Substitutions in a nanobody against a Giovannonibacteria protein

The surface that the nanobody covered consisted of a short strand, the helices on either side of it and their connecting loops, with hydrophobic side chains lying among acidic and basic ones. It belonged to an ATPase/histidine kinase/DNA gyrase B/HSP90 domain protein from Candidatus Giovannonibacteria, and the sequence used may be only one domain of that protein.

Target sequence: MKKILIIDDDRDFSRLLIGLLSKKYKIFAAYDGEEGLLKTNEIKPDLIILDLKMPKMNGIEFLKKIQTGNQTGELPIPILIVSNLDDTEKISEGIALGVRGYIIKSEENFLTIEQDIDRILL

Starting nanobody (VHH) sequence: QVQLVESGGGLVQAEGSLRLSCLVSGDIGDDYLAGWYRQAPGKQREFVARIFNAELPSYADSVRGRFTISKDNSKKTLYLQMGSLQPEDTAVYYCRLIYGKLYWGQGTQVTVSS

Folding the sequences together gives this model.
Amino acid sequence: MKKILIIDDDRDFSRLLIGLLSKKYKIFAAYDGEEGLLKTNEIKPDLIILDLKMPKMNGIEFLKKIQTGNQTGELPIPILIVSNLDDTEKISEGIALGVRGYIIKSEENFLTIEQDIDRILL
Amino acid sequence: QVQLVESGGGLVQAEGSLRLSCLVSGDIGDDYLAGWYRQAPGKQREFVARIFNAELPSYADSVRGRFTISKDNSKKTLYLQMGSLQPEDTAVYYCRLIYGKLYWGQGTQVTVSS
């Protein structure tokens, strides 16, 4: 089974995603960027679902840290950002860092999120 | 400076088709998040479709299977192909783009008669 790490401080959103995706994928969760970085190294997931607005280490800081550790300067793992539309500068920074996809929570439902995940992993 | 110009709106009978275009101009690369939104009279603006790259389009449930979003980077144009149009699709349709800032077009009217 492909492994997905969800990095999002919204525990209710993470629970809904886990419920949706657990039939197809092995799901792991982290609730801030620092925990996310540790679990990325431990689990070596096939996809990261990343929120941008988180305590301790935000999603852009997370992206820069995993990019810096990669010899090519590219992201070593496909990343799907799932965030709110409240910081267009962070949205554009994530795009510039080479994420695979972008979902705005207030504009999409969970079935659309699952379809994007399937297109990346399958 | 980025500008968005929509075209292709108009009056169409139910079950008809229209293709909307959004010409993107200015000093901008291809790495942007773009989409179509609509606003019917007396309602809030709502999401219709979004595209980040050619392989990951997203659609509102109300338009899935009827509408197709696409992007032609060589022509700097975002498209919305609308099929099986119904009176409930009547709205002003807006192109939106995120590239450092959030940009909106002026909108194009789509009217679907029964």
């Amino acid at each position: 089974m492909k492994k997905i790490l969800i990095i999002d401080d919204d525990r209710d959103f993470s629970r809904l995603l886990i419920g949706l995706l657990s039939k197809k994928y092995k799901i792991f969760a982290a609730y801030d960027g620092e925990e996310g970085l540790l679990k990325t190294n431990e689990i070596k997931p096939d996809l990261i679902i990343l929120d941008l607005k988180m305590p301790k280490m935000n999603g852009i800081e997370f992206l820069k840290k995993i990019q810096t550790g990669n010899q090519t300067g590219e992201l070593p793992i496909p990343i799907l950002i799932v965030s709110n539309l409240d910081d267009t500068e962070k949205i554009s920074e994530g795009i510039a860092l080479g994420v695979r996809g972008y979902i705005i929570k207030s504009e999409e439902n969970f079935l659309t999120i699952e379809q994007d995940i399937d297109r990346i992993l399958l | 400076q980025v500008q968005l110009v929509e075209s292709g709106g108009g009056l169409v009978q139910a079950e008809g088709s229209l293709r909307l275009s959004c010409l993107v101009s200015g000093d901008i690369g291809d790495d942007y998040l773009a989409g179509w939104y609509r606003q019917a009279p007396g309602k809030q603006r709502e999401f219709v479709a979004r595209i980040f790259n050619a392989e990951l389009p997203s659609y509102a449930d109300s338009v899935r299977g009827r509408f197709t979003i696409s992007k032609d980077n060589s022509k700097k144009t975002l498209y919305l192909q609308m099929g099986s149009l119904q009176p409930e699709d009547t709205a002003v349709y807006y192109c939106r783009l995120i590239y450092g800032k959030l940009y909106w077009g002026q909108g194009t009217q789509v009217t679907v008669s029964s």

All structures and binding effects described here were computed, and only experiments could confirm them. Residues are numbered sequentially along each chain, without an antibody numbering scheme. Every substitution was in the binder. Each variant was built on the best design so far and compared with it, and its substitutions were carried forward only if it came out ahead.

1. Due to R50H, Y99W and L102M, the predicted interaction was severely undermined. In CDR2, R50 had formed salt bridges with target E107 and E108 and rested against target I104. In CDR3, Y99 had only grazed target S92, while L102 had lain against target L85 and T88. The variant could not be placed reliably on the target. Histidine is shorter than arginine and mostly uncharged, so lost salt bridges were a plausible cause, although the other substitutions may have contributed.

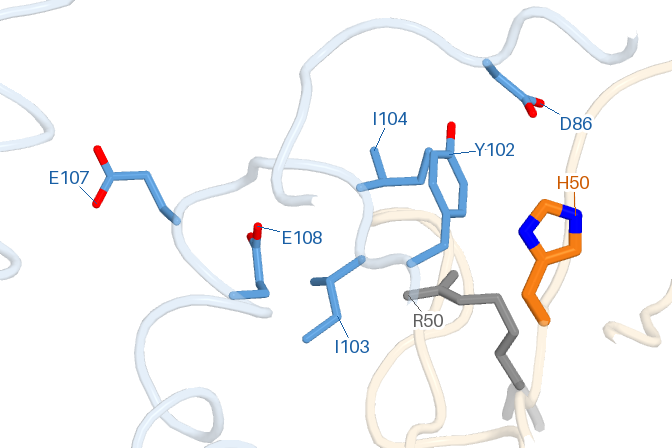
R50H near target I104, E107 and E108, with the old side chain gray, the new one orange and target residues blue, as in all the close-ups. Throughout, dashed lines are the polar contacts of just the one model drawn; the text counts only contacts that most of the models share.

2. As far as binding the target went, D31T was predicted to be neutral. Aspartate and threonine at this CDR1 position both merely brushed target I95, which suggested that the negative charge had been doing little for the interface.

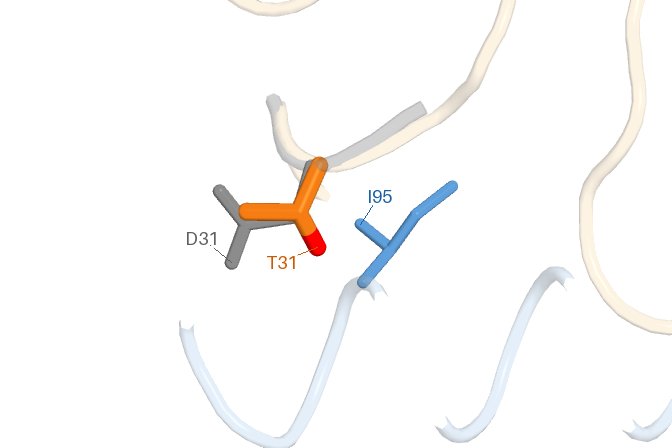
D31T beside target I95.

3. Grafting Y32K, S58A and I98L onto the best design so far left its modelled grip about the same. In CDR3, leucine kept isoleucine's contacts with target T88 and I91, as suits a swap between similar hydrophobic residues. K32 in CDR1 lost a faint contact with target I95, and A58 in CDR2 gave up a hydrogen bond to target E108 but leaned on target T112. Binder R50 left target I104 and traded its salt bridge with E107 for one with D116, while binder L56 lost target I120. The gains and losses apparently balanced.

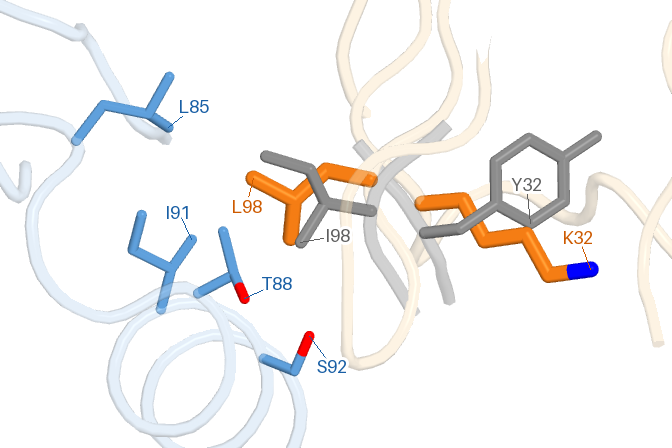
I98L and Y32K, with target L85, T88, I91 and S92.

4. Due to N53F, E55V and Y59K, all in CDR2, the predicted interaction was weakened. F53 lost asparagine's slight contact with target R100. V55 settled against target G98 and R100, and the backbone of K59 hydrogen-bonded to target R119. Binder R50 gained a hydrogen bond to the backbone of target Y102 but left I104. In the binder framework, D61 and R64 lost their hydrogen bonds to target N109 and T112, respectively. The new contacts seemed not to repay this rearrangement.

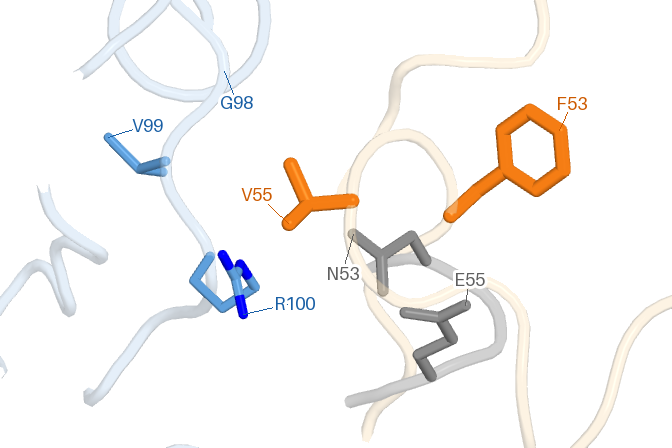
E55V and N53F near target G98, V99 and R100, with the old binder overlaid on the new pose.

5. As far as predicted binding went, the combination of Y32L, R50F and Y99V was highly detrimental. No dependable binding mode emerged. The binder's two tyrosines had made only glancing contacts, so suspicion fell mainly on R50F, which offered an uncharged ring to target E107 and E108 in place of a positive charge.

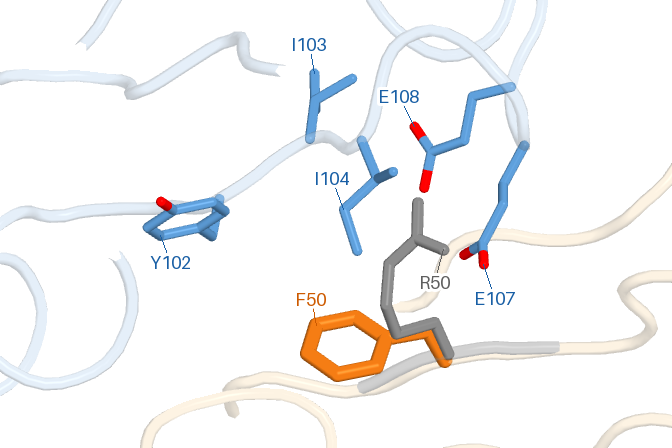
R50F near target I104, E107 and E108, overlaid on the earlier design's pose.

6. Grafting G100K onto the best design so far left its predicted grip essentially unchanged. This CDR3 residue hydrogen-bonded to target T88 and S92 through its backbone, which lysine could do as well as glycine. The position evidently had room for a long side chain, but lysine added no steady contact.

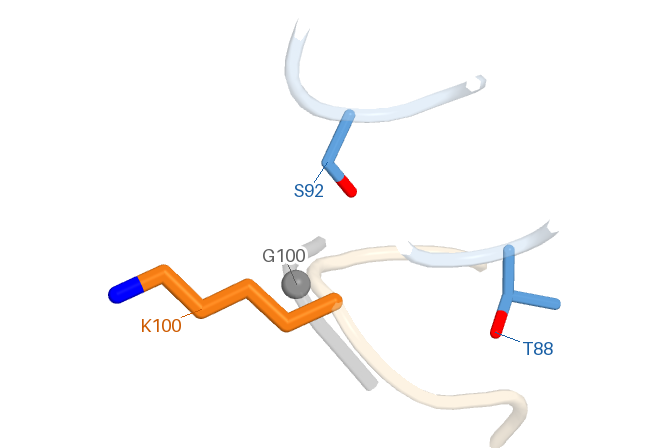
G100K beside target T88 and S92.

7. Due to F52L, E55D and L56E in CDR2, the computed interaction was badly undermined. F52 had covered target I95, V99, R100 and G101, and L56 had nestled against target R100, R119 and I120, whereas E55 had been peripheral. The variant's position on the target became uncertain. A smaller residue at 52 and a charged one at 56 probably eroded this nonpolar contact. Even arginines can favor a hydrophobic neighbor, because their long stems are nonpolar.

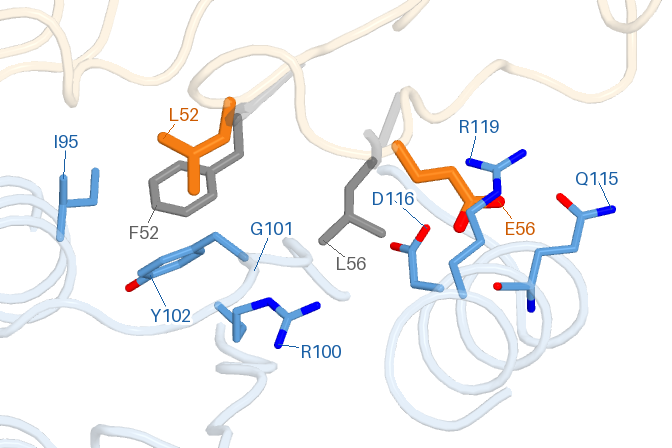
F52L and L56E near target I95, R100, G101 and R119, overlaid on the earlier design's pose.

8. For binding the target, L56E, I98L and K101F together were predicted to be strongly detrimental. Again no convincing complex formed. I98L had been tolerated in variant 3, and K101 in CDR3 had only skimmed target T88. That left L56E, shared with variant 7, as the likeliest cause, though a cost from the new phenylalanine could not be excluded.

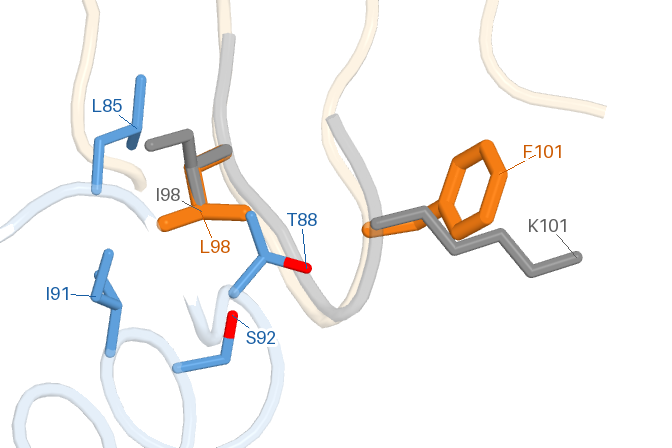
I98L and K101F near target L85, T88, I91 and S92, overlaid on the earlier design's pose.

9. Grafting Y32F, I98D and G100A onto the best design so far greatly loosened its predicted grip. The variant had no well-defined placement. Y32F was conservative, and binder position 100 had already accepted lysine. I98D, however, put a short, charged side chain where isoleucine had met target T88 and I91. Shielding a carboxylate from water without a partner is costly, which may explain the result.

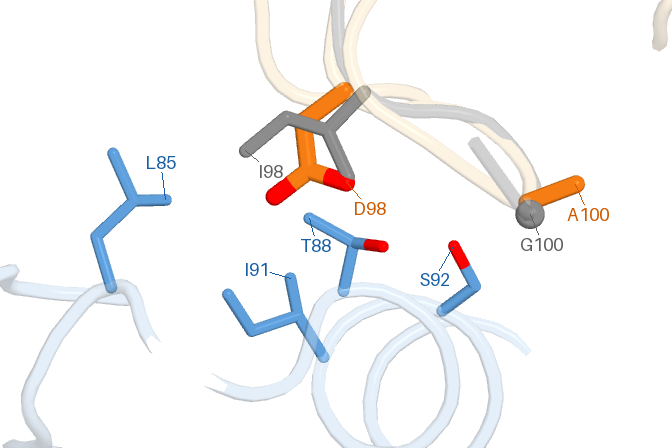
I98D and G100A near target T88, I91 and S92, overlaid on the earlier design's pose.

10. Due to Y32H, R50F and G100S, the modelled interaction was deeply undermined. Its geometry could not be established. Binder Y32 had scarcely reached target I95, and serine could in principle keep the backbone hydrogen bonds of binder G100. As in variant 5, the simplest inference was that target E107 and E108 had lost an important positive partner.

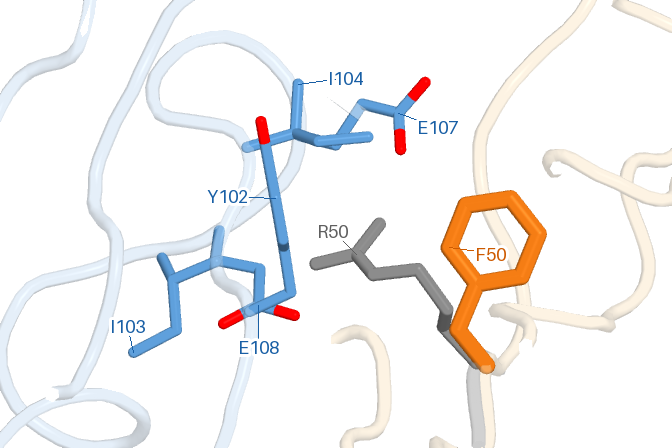
R50F with target Y102, I103, I104, E107 and E108, overlaid on the earlier design's pose.

11. As far as binding the target went, S58R was predicted to be beneficial. Serine in CDR2 had offered a hydrogen bond to target E108. Arginine reached farther, forming salt bridges with target E108 and D116, hydrogen-bonding to T112 and lying against I103. Its length and charge suited this acidic patch, apparently outweighing the loss of binder R64's hydrogen bonds to target T112 and Q115. This variant became the best design so far.

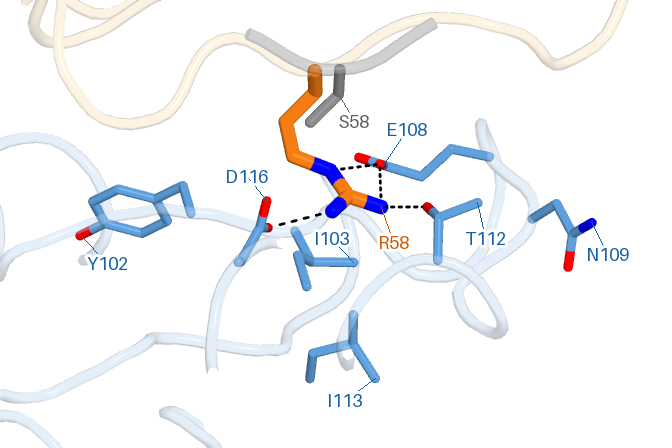
S58R among target I103, E108, T112 and D116.

12. Grafting Y32N, P57A and R58G onto the best design so far improved its predicted grip. Glycine surrendered the new arginine's salt bridges, and neither N32 nor A57 made more than light contact. The notable changes lay elsewhere. Binder R50 left target I104 and E107 and took over the salt bridge with D116. Binder L33 gained target I104 and binder F52 gained target Y102, while binder E55 lost a salt bridge with target R100. Removing a rigid proline and a bulky arginine may have let CDR2 settle differently, but no substitution could be credited alone. All three were carried forward.

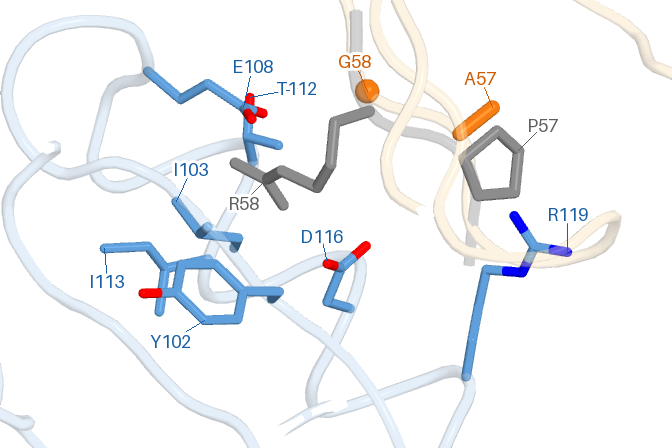
R58G and P57A near target E108, T112, D116 and R119.

13. Due to L33K, L56N and G58Y, the predicted interaction was heavily undermined. L33 in CDR1 had lain against target Y102 and I104, and L56 against target D116, R119 and I120. The variant found no reliable orientation. Both leucines had given way to polar residues, and tyrosine may have crowded the space beside target E108 and T112. Any of these could have been responsible.

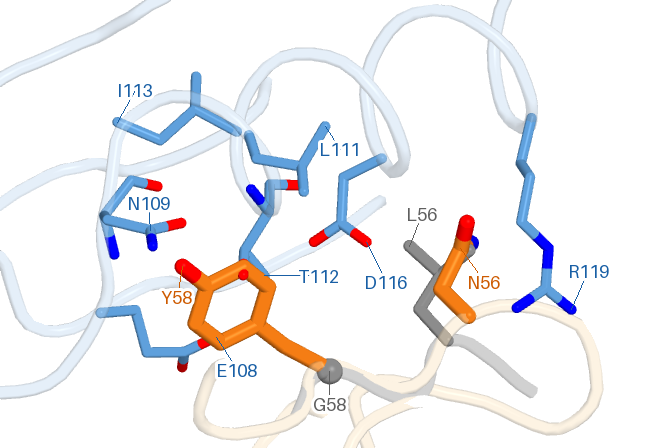
L56N and G58Y near target E108, T112, D116 and R119, overlaid on the earlier design's pose.

14. As far as computed binding went, the set R50E, F52Q and L56Y was very detrimental. No trustworthy complex resulted. Glutamate would be expected to repel R50's partners, target E108 and D116. Glutamine removed the ring that had spanned target I95 and V99 through Y102, and tyrosine changed the shape presented to target R119 and I120. These effects could not be separated.

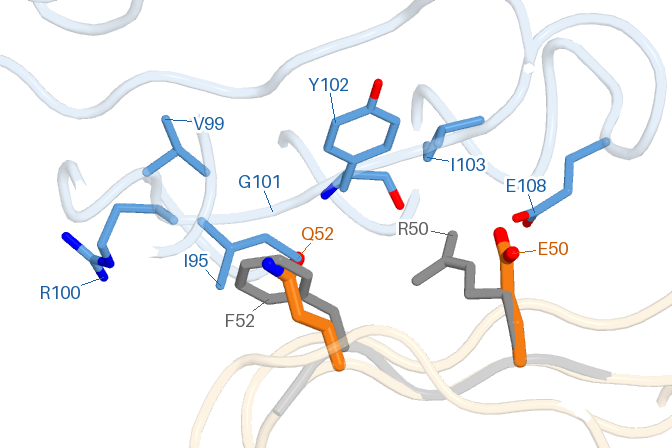
F52Q and R50E near target I95, V99, Y102 and E108, overlaid on the earlier design's pose.

15. Grafting L102N onto the best design so far loosened its predicted grip. Leucine in CDR3 had touched both target L85 and T88, whereas asparagine kept only T88. Because this substitution came alone, it gave direct evidence for the leucine, probably reflecting the value of a hydrophobic partner for target L85.

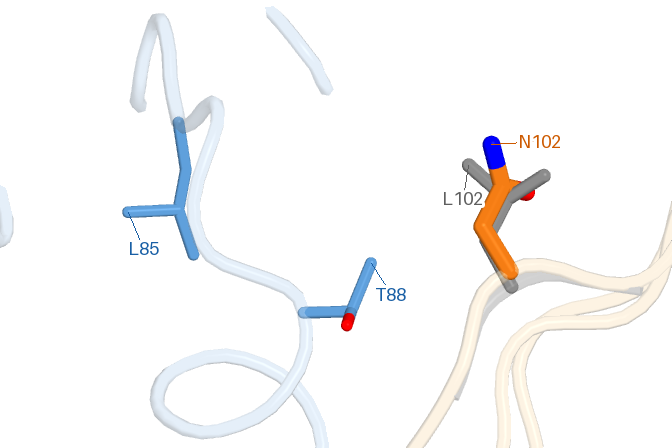
L102N beside target L85 and T88.

16. Due to R50A, A57Q and G58T, the expected interaction was sharply weakened. The binder could not be positioned with confidence. Alanine could not maintain R50's salt bridges with target E108 and D116, and glycine's replacement supplied no positive charge in compensation. Added bulk at binder positions 57 and 58, previously in only light contact, may also have mattered.

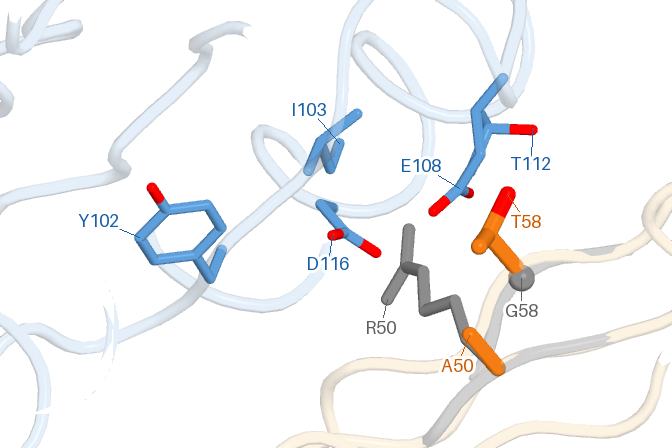
R50A and G58T near target E108, T112 and D116, overlaid on the earlier design's pose.

17. For binding the target, A57L, G58R and L102Q together were predicted to be highly detrimental. No clear binding mode remained. Arginine at 58 had helped in variant 11, but with different neighbors and before binder R50 had paired with target D116. L102Q also put a polar amide beside target L85, echoing variant 15, and A57L added bulk near target D116 and R119. The contacts did not reveal which change dominated.

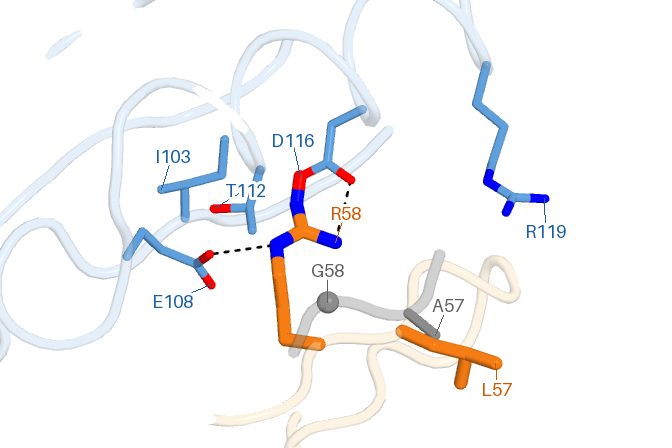
G58R and A57L near target I103, E108, D116 and R119.

18. Grafting A34M, E55D and Y99D onto the best design so far left its modelled grip much as it was. Binder position 34, in CDR1, stayed clear of the target, and D99 grazed target S92 as tyrosine had. D55 kept the backbone hydrogen bond to target R119 and added a salt bridge with target R100. That pairing brought no evident net gain, perhaps because water competes well for such charges.

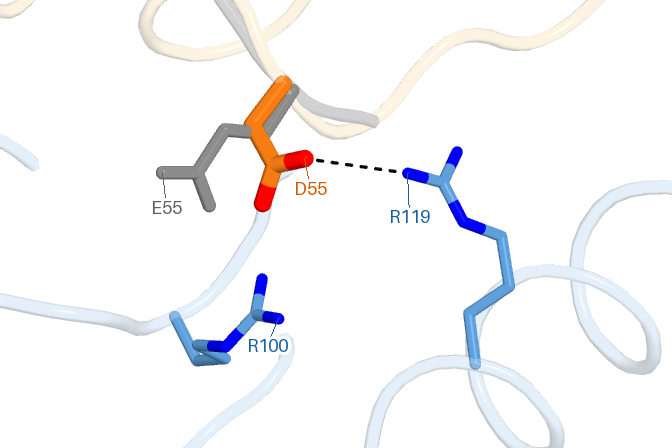
E55D with target R100 and R119.

19. Due to D31F, E55D and G100Y, the predicted interaction was reinforced. Binder Y100 kept the backbone hydrogen bonds to target T88 and S92 and added side-chain contact with S92. D55 again paired with target R100, this time without the hydrogen bond to R119, while F31 made no lasting contact. Binder N32 and L33 closed onto target I95, L33 left target I104, and binder L56 gained target R100. Since E55D had appeared in a neutral variant, the tyrosine and the closer fit of CDR1 were plausible contributors, though neither was isolated. All three substitutions were kept.

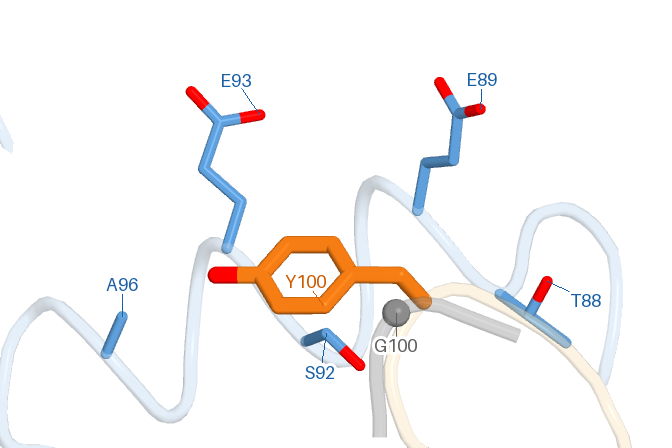
G100Y near target T88, E89, S92, E93 and A96.

Variant 19 was the best design overall. It differed from the start by D31F, Y32N, E55D, P57A, S58G and G100Y, and it was predicted to bind far better, with a confidently modelled interface.

Final sequence: QVQLVESGGGLVQAEGSLRLSCLVSGDIGDFNLAGWYRQAPGKQREFVARIFNADLAGYADSVRGRFTISKDNSKKTLYLQMGSLQPEDTAVYYCRLIYYKLYWGQGTQVTVSS

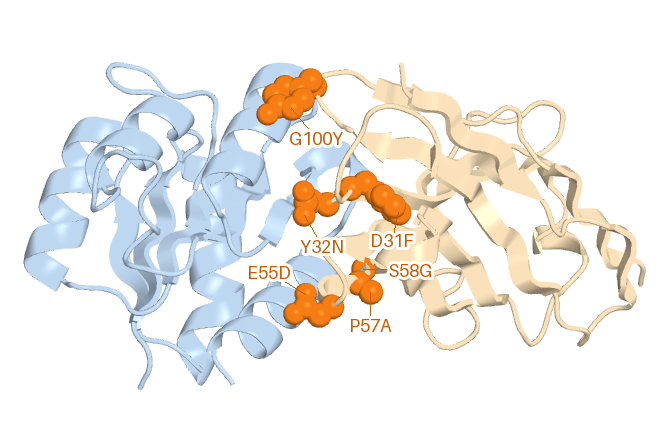
The final complex, with the target pale blue, the binder pale orange and side chains that differ from the start shown as orange spheres.

The predictions favored a positive charge facing the target's acidic patch. Binder R50 paired with target E108 and D116, while binder R96, Y37 and F47, none of which was varied, attended to target E107. Every variant that replaced R50 fared far worse, although each carried other substitutions too.

They also favored hydrophobic side chains on the rest of the surface: phenylalanine at binder position 52 over target I95 and V99 through Y102, leucine at 33 against target I95 and Y102, and leucine at 56 against target R119 and I120. Isoleucine or leucine suited binder position 98, beside target T88 and I91, and leucine was preferred at 102. Binder position 100 contributed backbone hydrogen bonds and had room for tyrosine, while small residues at 57 and 58 suited the final arrangement.

The changes to avoid, on these predictions, were removing or reversing the charge of binder R50, replacing the hydrophobic contact residues with polar ones, and assuming that a substitution helpful in one design would help again once its neighbors had changed.